Edits to a minibinder against MhqR

The target is the HTH-type transcriptional regulator MhqR from Actinomycetes.

Target sequence: MAEAVREASGTGDLGRSLGTVLRAYQQSVRGHVDDLPGGPRGFQVLSIAAGGACHNQATIAQLLGLDRTVMTYLVDDLEKRALVERRPDPADRRSRQVLLTTAGRRLLDDVSARISAVEEQLLAPLDEAERPLFREMVARIAQARPVDAVDSCDGPDVTC

Starting binder sequence: NEDSKEELELIQQLQRILNILQEIYKELVKRGLLSPEEQERIERFLDAMEMFIFFQWLDYYRNN

The predicted pose of the binder on its target:
Amino acid sequence: MAEAVREASGTGDLGRSLGTVLRAYQQSVRGHVDDLPGGPRGFQVLSIAAGGACHNQATIAQLLGLDRTVMTYLVDDLEKRALVERRPDPADRRSRQVLLTTAGRRLLDDVSARISAVEEQLLAPLDEAERPLFREMVARIAQARPVDAVDSCDGPDVTC
Amino acid sequence: NEDSKEELELIQQLQRILNILQEIYKELVKRGLLSPEEQERIERFLDAMEMFIFFQWLDYYRNN
Repeated sequence: MAEAVREASGTGDLGRSLGTVLRAYQQSVRGHVDDLPGGPRGFQVLSIAAGGACHNQATIAQLLGLDRTVMTYLVDDLEKRALVERRPDPADRRSRQVLLTTAGRRLLDDVSARISAVEEQLLAPLDEAERPLFREMVARIAQARPVDAVDSCDGPDVTC
Repeated sequence: NEDSKEELELIQQLQRILNILQEIYKELVKRGLLSPEEQERIERFLDAMEMFIFFQWLDYYRNN
């Protein structure tokens, strides 16, 4: 039994298959991300503002590791597009609050829907009944092995 | 909750690392210190890291 399992695994090439699927997924999503106002950084600002925990522009910039000038240009562009509104922060006179507009929320929902559509296209070779089972099995495997479950790397927690 | 805070801290750490790597990369290109092959390889790595971070933010948005 153990030898038959090893032989099947060697011929099955699970690692190559997972890598191929991941690359295809990332490539399909990349175009949608590149088309976003402000690119991935714009999406990150909108997502933080949507969460409601922090609206302070300087704090959001710090969370994202953006310098003040880059953050200012990014928020200017998002406001010009009516995706956010800025207002004075009464708790921090040197900064502004960045508030998500209805249009900003719609953009985030649209991006989420587009990514879901990419996922459905990626899974199209599977039967309709198989797709939710596949999603469940992948999620179960991922939950059993969190990225930082192995204590072999003390540096930044980067997925290898 | 606590899991959400840990996720945000991880995303923040990855974001800071990516920002530093992008700045180092820009400086190396400006100084002409990279071959075209090295530039393509580094860009591919930075793109993959940026996409990984994007999926973390998408998951954060979907759960909030």

All structures and outcomes here are computed predictions, untested by experiment.

1. Q15E and F55M: predicted binding holds steady against the starting design. In binder helix 1, E15 keeps the hydrogen bond to target Q44 and trades packing on target L64 for a salt bridge with target R41. In helix 2, M55 retains the phenylalanine's contacts with target Y25 and V29 and also reaches I115. The exchanges bring no net gain, so the starting sequence remains the working design.

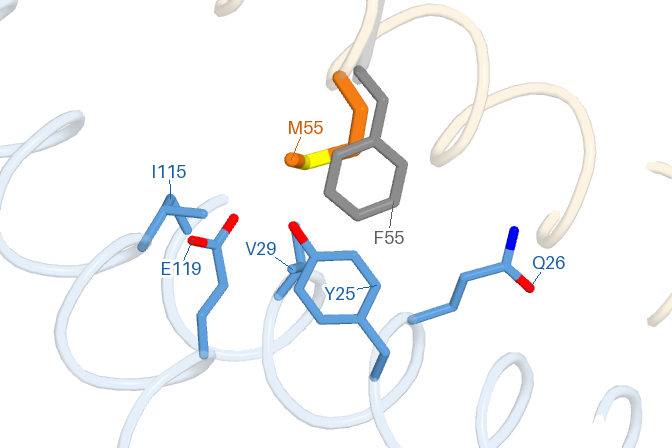
Binder edit F55M, with the old side chain in gray, the new one in orange, and target Y25, Q26, V29, I115 and E119 in blue. Throughout, dashed lines are the polar contacts of just the one model drawn; the description keeps to bonds found in a majority of the models.

2. With D47K, the binder is expected to bind about as strongly as the working design. Binder D47 only grazes target R30, and the lysine finds no lasting partner. Binder E50 loses its salt bridge to that arginine, while binder R16 and F54 gain contacts that may compensate. The edit is not kept.

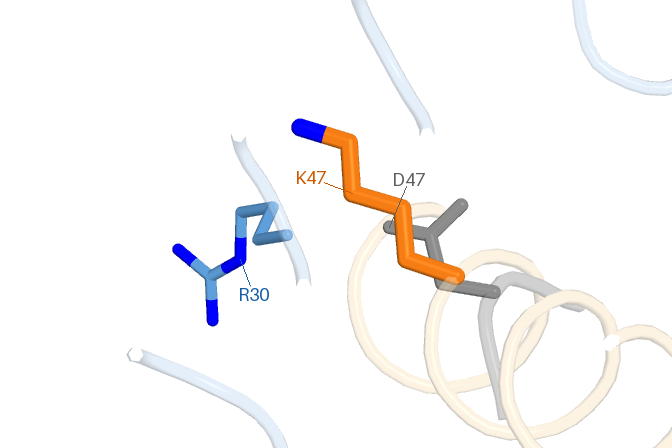
Binder edit D47K, shown with target R30.

3. Carrying M51Y and F54N, the binder is predicted to be far weaker. Previously, binder M51 lay against target Q26, V29, R30 and V33, and binder F54 against target V29, V33, F43 and I115. The variant cannot be placed reliably, so its contacts are unknown. A small, polar asparagine probably suits that hydrophobic patch poorly, but the two edits cannot be judged separately. Both are dropped.

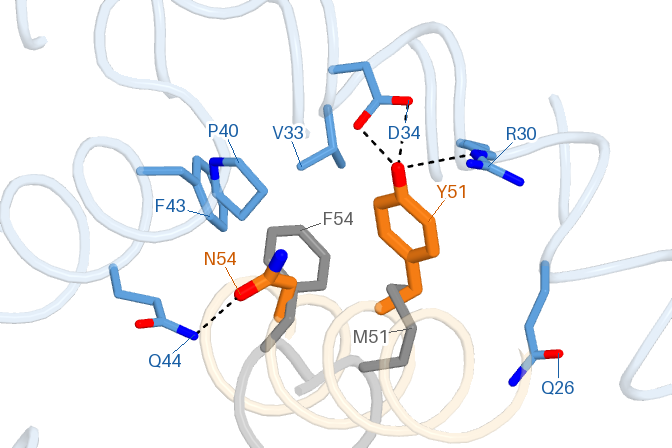
Binder edits M51Y and F54N, with target residues including Q26, R30, V33 and F43.

4. The L10K variant shows better predicted binding and becomes the working design. Neither leucine nor lysine at this helix 1 position holds a contact with the target, although binder Y61 gains packing on target D109. Lysine may suit an exposed site better, but the contacts do not clearly explain the improvement.

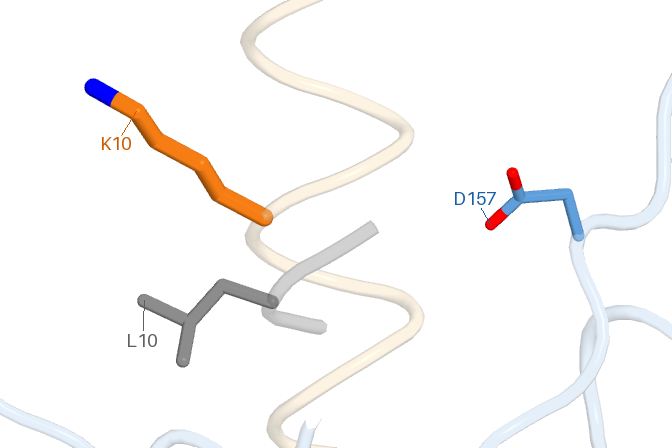
Binder edit L10K, shown with target D157.

5. Under A48D, computed affinity stays about level. Alanine and aspartate alike only brush target Q26, suggesting that this helix 2 position is peripheral in the current pose. A new hydrogen bond from the backbone of binder D47 to target R30 brings no evident benefit, and the binder keeps A48.

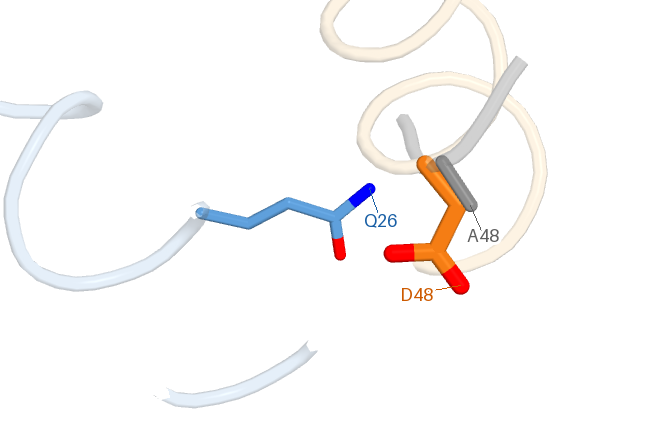
Binder edit A48D, shown with target Q26.

6. Q22E: modelled binding is essentially unchanged. In the working design, binder Q22 on helix 1 makes only marginal contact with target R41. Glutamate offers a complementary charge but engages the arginine no further and forms no salt bridge. The edit is set aside.

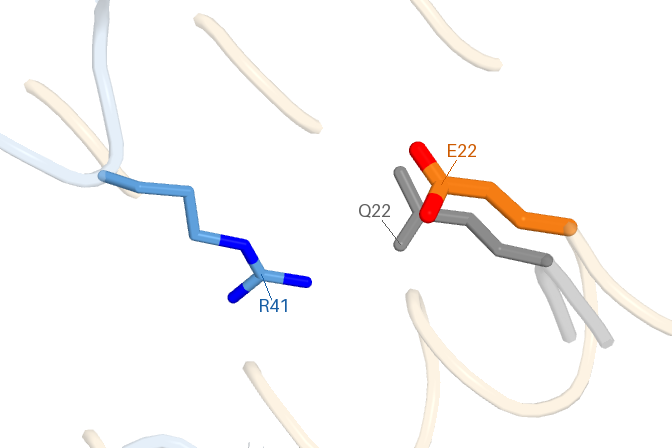
Binder edit Q22E, shown with target R41.

7. With M51W, the binder is expected to bind less strongly. Tryptophan keeps the methionine's packing on target V29, R30 and V33 but gives up Q26. Binder F54 also loses target V29, and the salt bridge from binder E50 to target R30 breaks. The bulky indole may disturb its neighbors on helix 2. The working design stands.

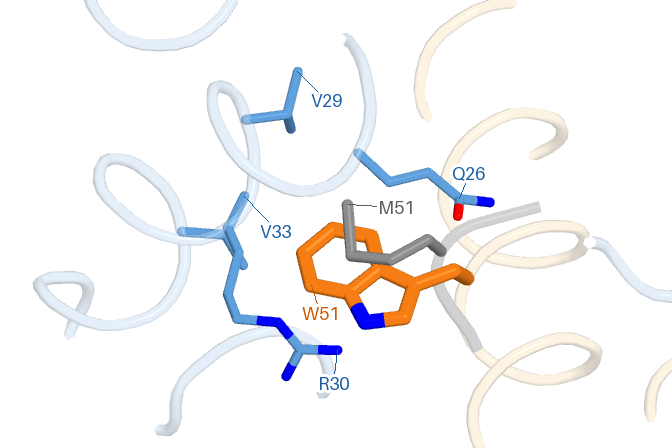
Binder edit M51W, with target Q26, V29, R30 and V33.

8. Carrying A48S and L58Q, the binder is predicted to be much weaker. Binder A48 was at the fringe of the interface, whereas L58, further along helix 2, rested on target F43, S112 and I115. No dependable bound arrangement emerges for the variant. A polar amide on this largely nonpolar surface is the likelier cause, though it is not tested alone. Neither edit is kept.

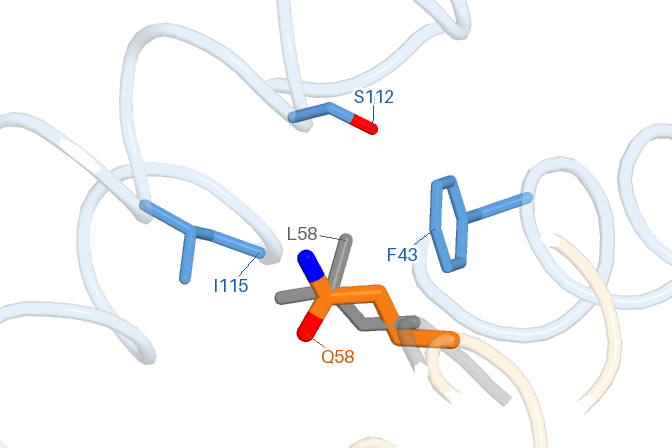
Binder edit L58Q, with target F43, S112 and I115.

9. The variant with Q56H and L58A shows poorer predicted binding. Binder position 56 has no persistent target contact with either side chain. Alanine at 58 still meets target F43 but no longer reaches S112 or I115. Binder W57 loses target F43, and binder R62 loses its hydrogen bonds to target S112. This again suggests that leucine's nonpolar bulk matters, although Q56H may contribute. Both edits are discarded.

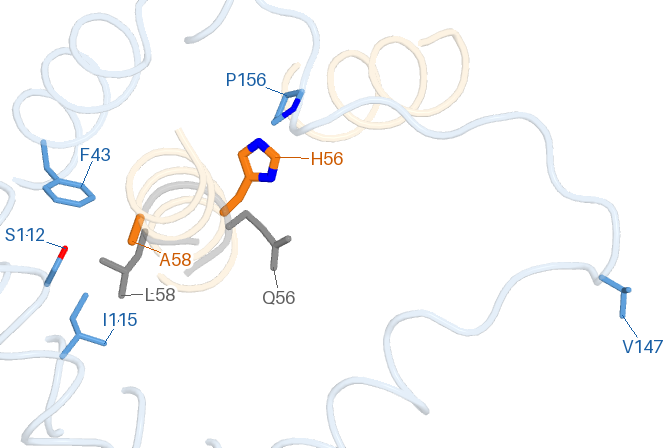
Binder edits L58A and Q56H, with target F43, S112, I115, V147 and P156.

10. Under M51F and F55M, computed affinity rises sharply, and both join L10K in the working design. Binder position 51 keeps target Q26 and V29 but exchanges R30 and V33 for L22 and Y25. Binder position 55 leaves target Y25 and V29 for I115. The pose shifts: binder N19 replaces Q15 as a hydrogen-bond partner of target Q44, and binder R16 gains packing on target L64. The flexible methionine may make room for the new ring beside target Y25. F55M brought no gain alongside Q15E, but M51F is not tested alone, so the credit belongs to the pair.

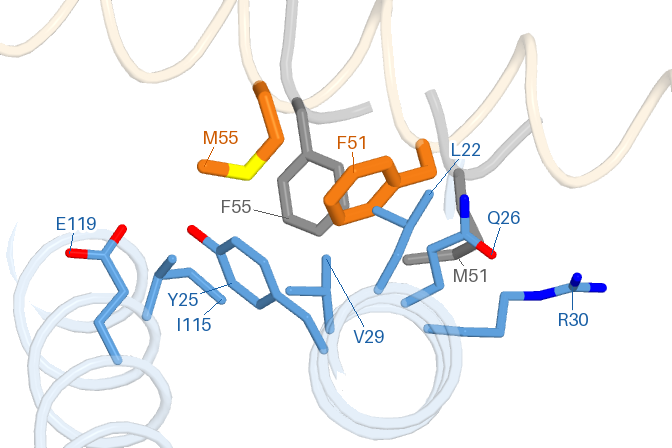
Binder edits M51F and F55M, with target residues including L22, Y25, Q26, V29 and I115.

11. E23R and A48D: predicted binding deteriorates severely. Binder E23 on helix 1 formed a salt bridge with target R41, and its replacement has no stable target contact. Binder position 48 goes from grazing target Q26 to a salt bridge with the target's own R23. The pose moves, and binder Q15 and N19 lose contacts with target Q44. Charge reversal near target R41 is a plausible cause, but A48D was neutral alone only in the earlier pose and cannot be excluded. Neither is retained.

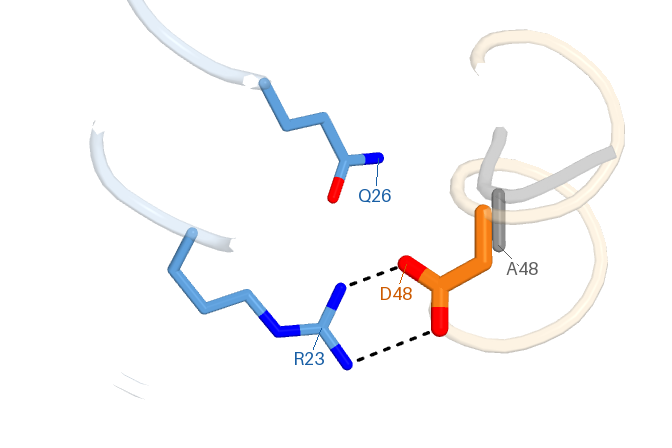
Binder edit A48D, with target R23 and Q26.

12. With M49F, the binder is expected to bind more weakly. Neither methionine nor phenylalanine at this helix 2 position engages the target consistently, so the contacts leave the loss unexplained. The binder keeps M49.

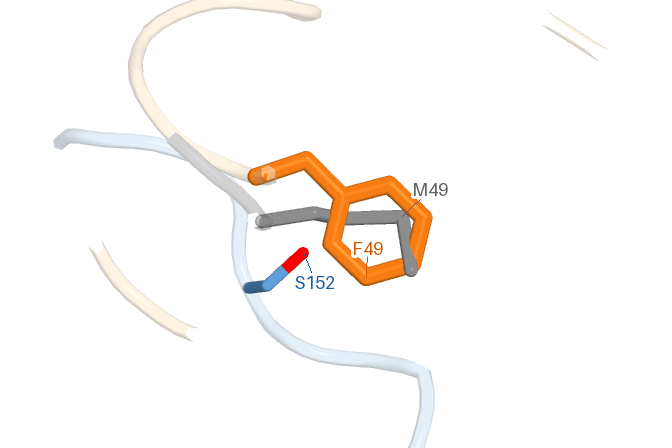
Binder edit M49F, shown with target S152.

13. Carrying L14Q, the binder is predicted to be little different from the working design. This helix 1 position has no sustained target contact before or after, which may be why a polar side chain is tolerated. The edit is not carried forward.

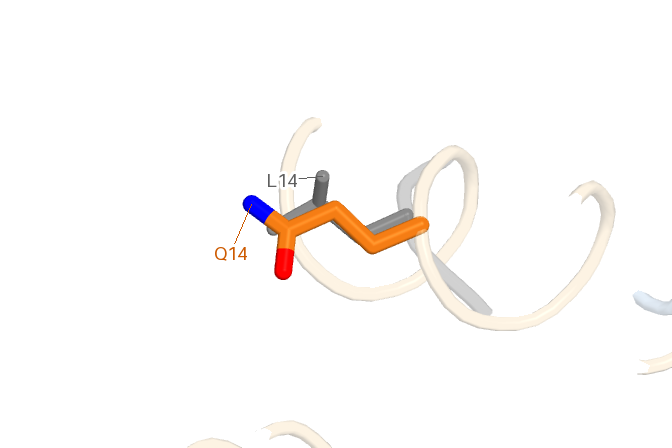
Binder edit L14Q, with no target residue near enough to be drawn.

14. The F51R variant shows far poorer predicted binding and is rejected. The phenyl ring's contacts with target L22, Y25, Q26 and V29 disappear, and the arginine lies against target R30, bringing positive charges together. The pose shifts, disturbing contacts from binder helix 1 as well. Lost hydrophobic packing and charge repulsion probably both contribute.

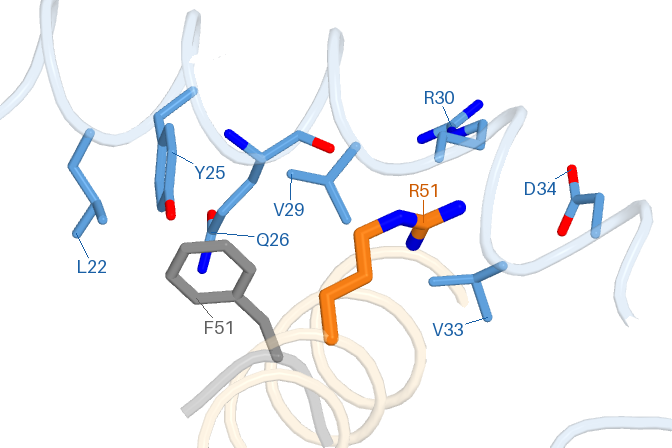
Binder edit F51R, with target residues including L22, Y25, Q26, V29 and R30.

15. Under A48S and R62Q, computed affinity falls steeply. Binder R62, near the end of helix 2, hydrogen-bonded to target S116 and to both the side chain and backbone of S112. In the shifted pose, the shorter glutamine only skims target I115. Binder position 48 stays marginal, brushing target R30 and V158 instead of Q26. Losing the arginine's bonds is the more likely explanation, though neither edit is isolated. Both are dropped.

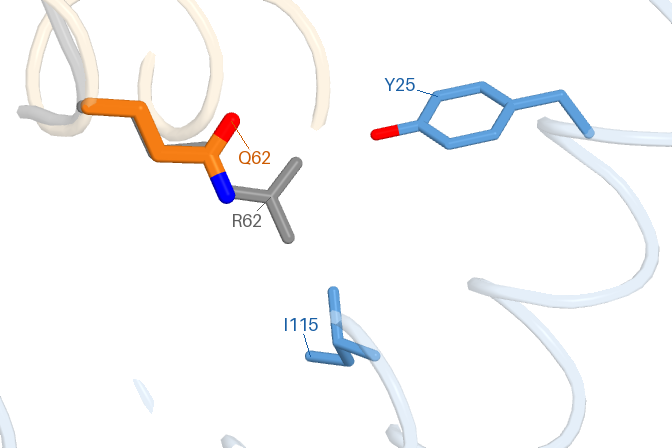
Binder edit R62Q, with the old binder laid onto the new pose and target Y25 and I115 drawn.

16. Y61W: modelled binding deteriorates greatly. Binder Y61 on helix 2 nestled against target A50, L108 and D109 while hydrogen-bonding to R105 and D109. Tryptophan exchanges all of this for packing on target S47, and the binder is repositioned. The site appears to suit tyrosine's ring and terminal hydroxyl, which the larger indole cannot reproduce. The tyrosine stays.

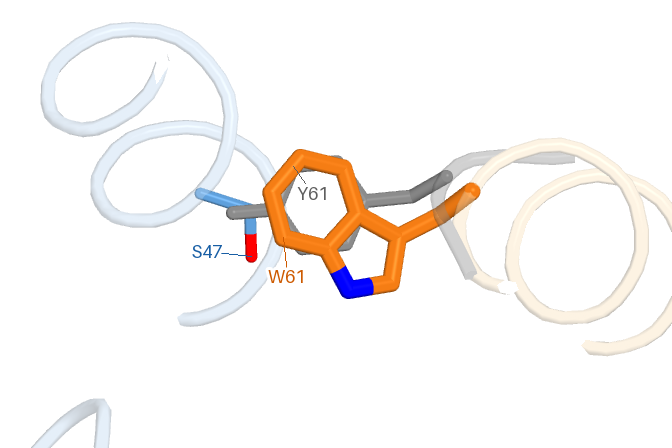
Binder edit Y61W, with the old binder laid onto the new pose and target S47 drawn.

17. With R16L, the binder is expected to bind far less strongly. Binder R16 on helix 1 hydrogen-bonded to the backbone of target Q62 and lay along L64 and G65. Leucine only grazes target residues 62 to 65, and the pose changes. Its shorter side chain cannot donate a hydrogen bond, which probably leaves the binder poorly anchored where this target helix runs into a loop. The edit is rejected.

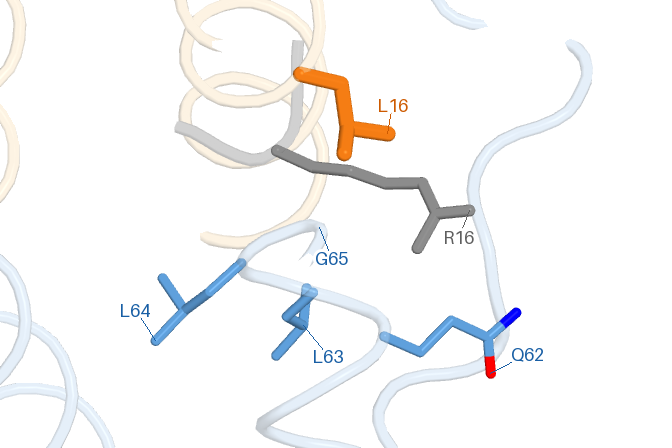
Binder edit R16L, with target Q62, L63, L64 and G65.

18. Carrying Q22D, the binder is predicted to be far weaker, and the edit is not kept. In the working design, binder Q22 now hydrogen-bonds to target R41. Aspartate holds no target contact despite its favorable charge, perhaps because it is too short, and it is also a poorer helix former. The pose shifts, and binder N19 loses its bond to target Q44. The neutral Q22E edit preserved side-chain length, though it was tested in the earlier pose.

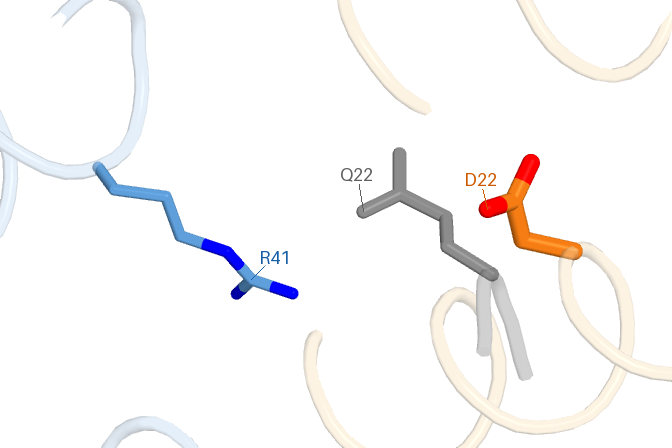
Binder edit Q22D, shown with target R41.

The best design overall carries L10K, M51F and F55M. It is predicted to bind far better than the starting design, and its interface is modelled with confidence.

Final binder sequence: NEDSKEELEKIQQLQRILNILQEIYKELVKRGLLSPEEQERIERFLDAMEFFIFMQWLDYYRNN

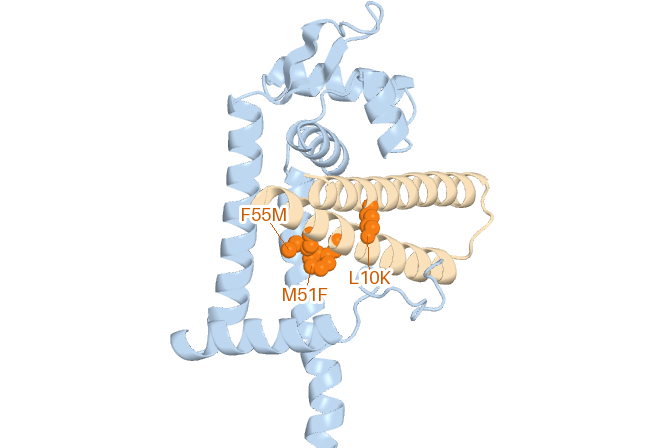
The whole final complex, with the target in pale blue, the binder in pale orange, and side chains that differ from the start as orange spheres.

Against MhqR, the predictions favor a hydrophobic face on binder helix 2. Phenylalanine at 51 covers target L22, Y25, Q26 and V29, paired with methionine at 55 against target I115. Binder F54, W57 and L58 extend this face over target V33, F43, I48 and I115, although W57 is never varied. The end of the helix appears to need hydrogen bonding as well: tyrosine at 61 for target R105 and D109, and probably arginine at 62 for target S112 and S116.

On binder helix 1, the predictions favor polar side chains that reach their partners: arginine at 16 for the target Q62 backbone, and binder N19, Q22 and E23 around target R41. Lysine is preferred to leucine at binder position 10, for unclear reasons. The predictions disfavor tryptophan or arginine at binder position 51, tryptophan at 61, leucine at 16, aspartate at 22 and phenylalanine at 49. Less directly, the paired edits argue against small or polar residues at 54 and 58, and against a positive charge at 23 facing target R41.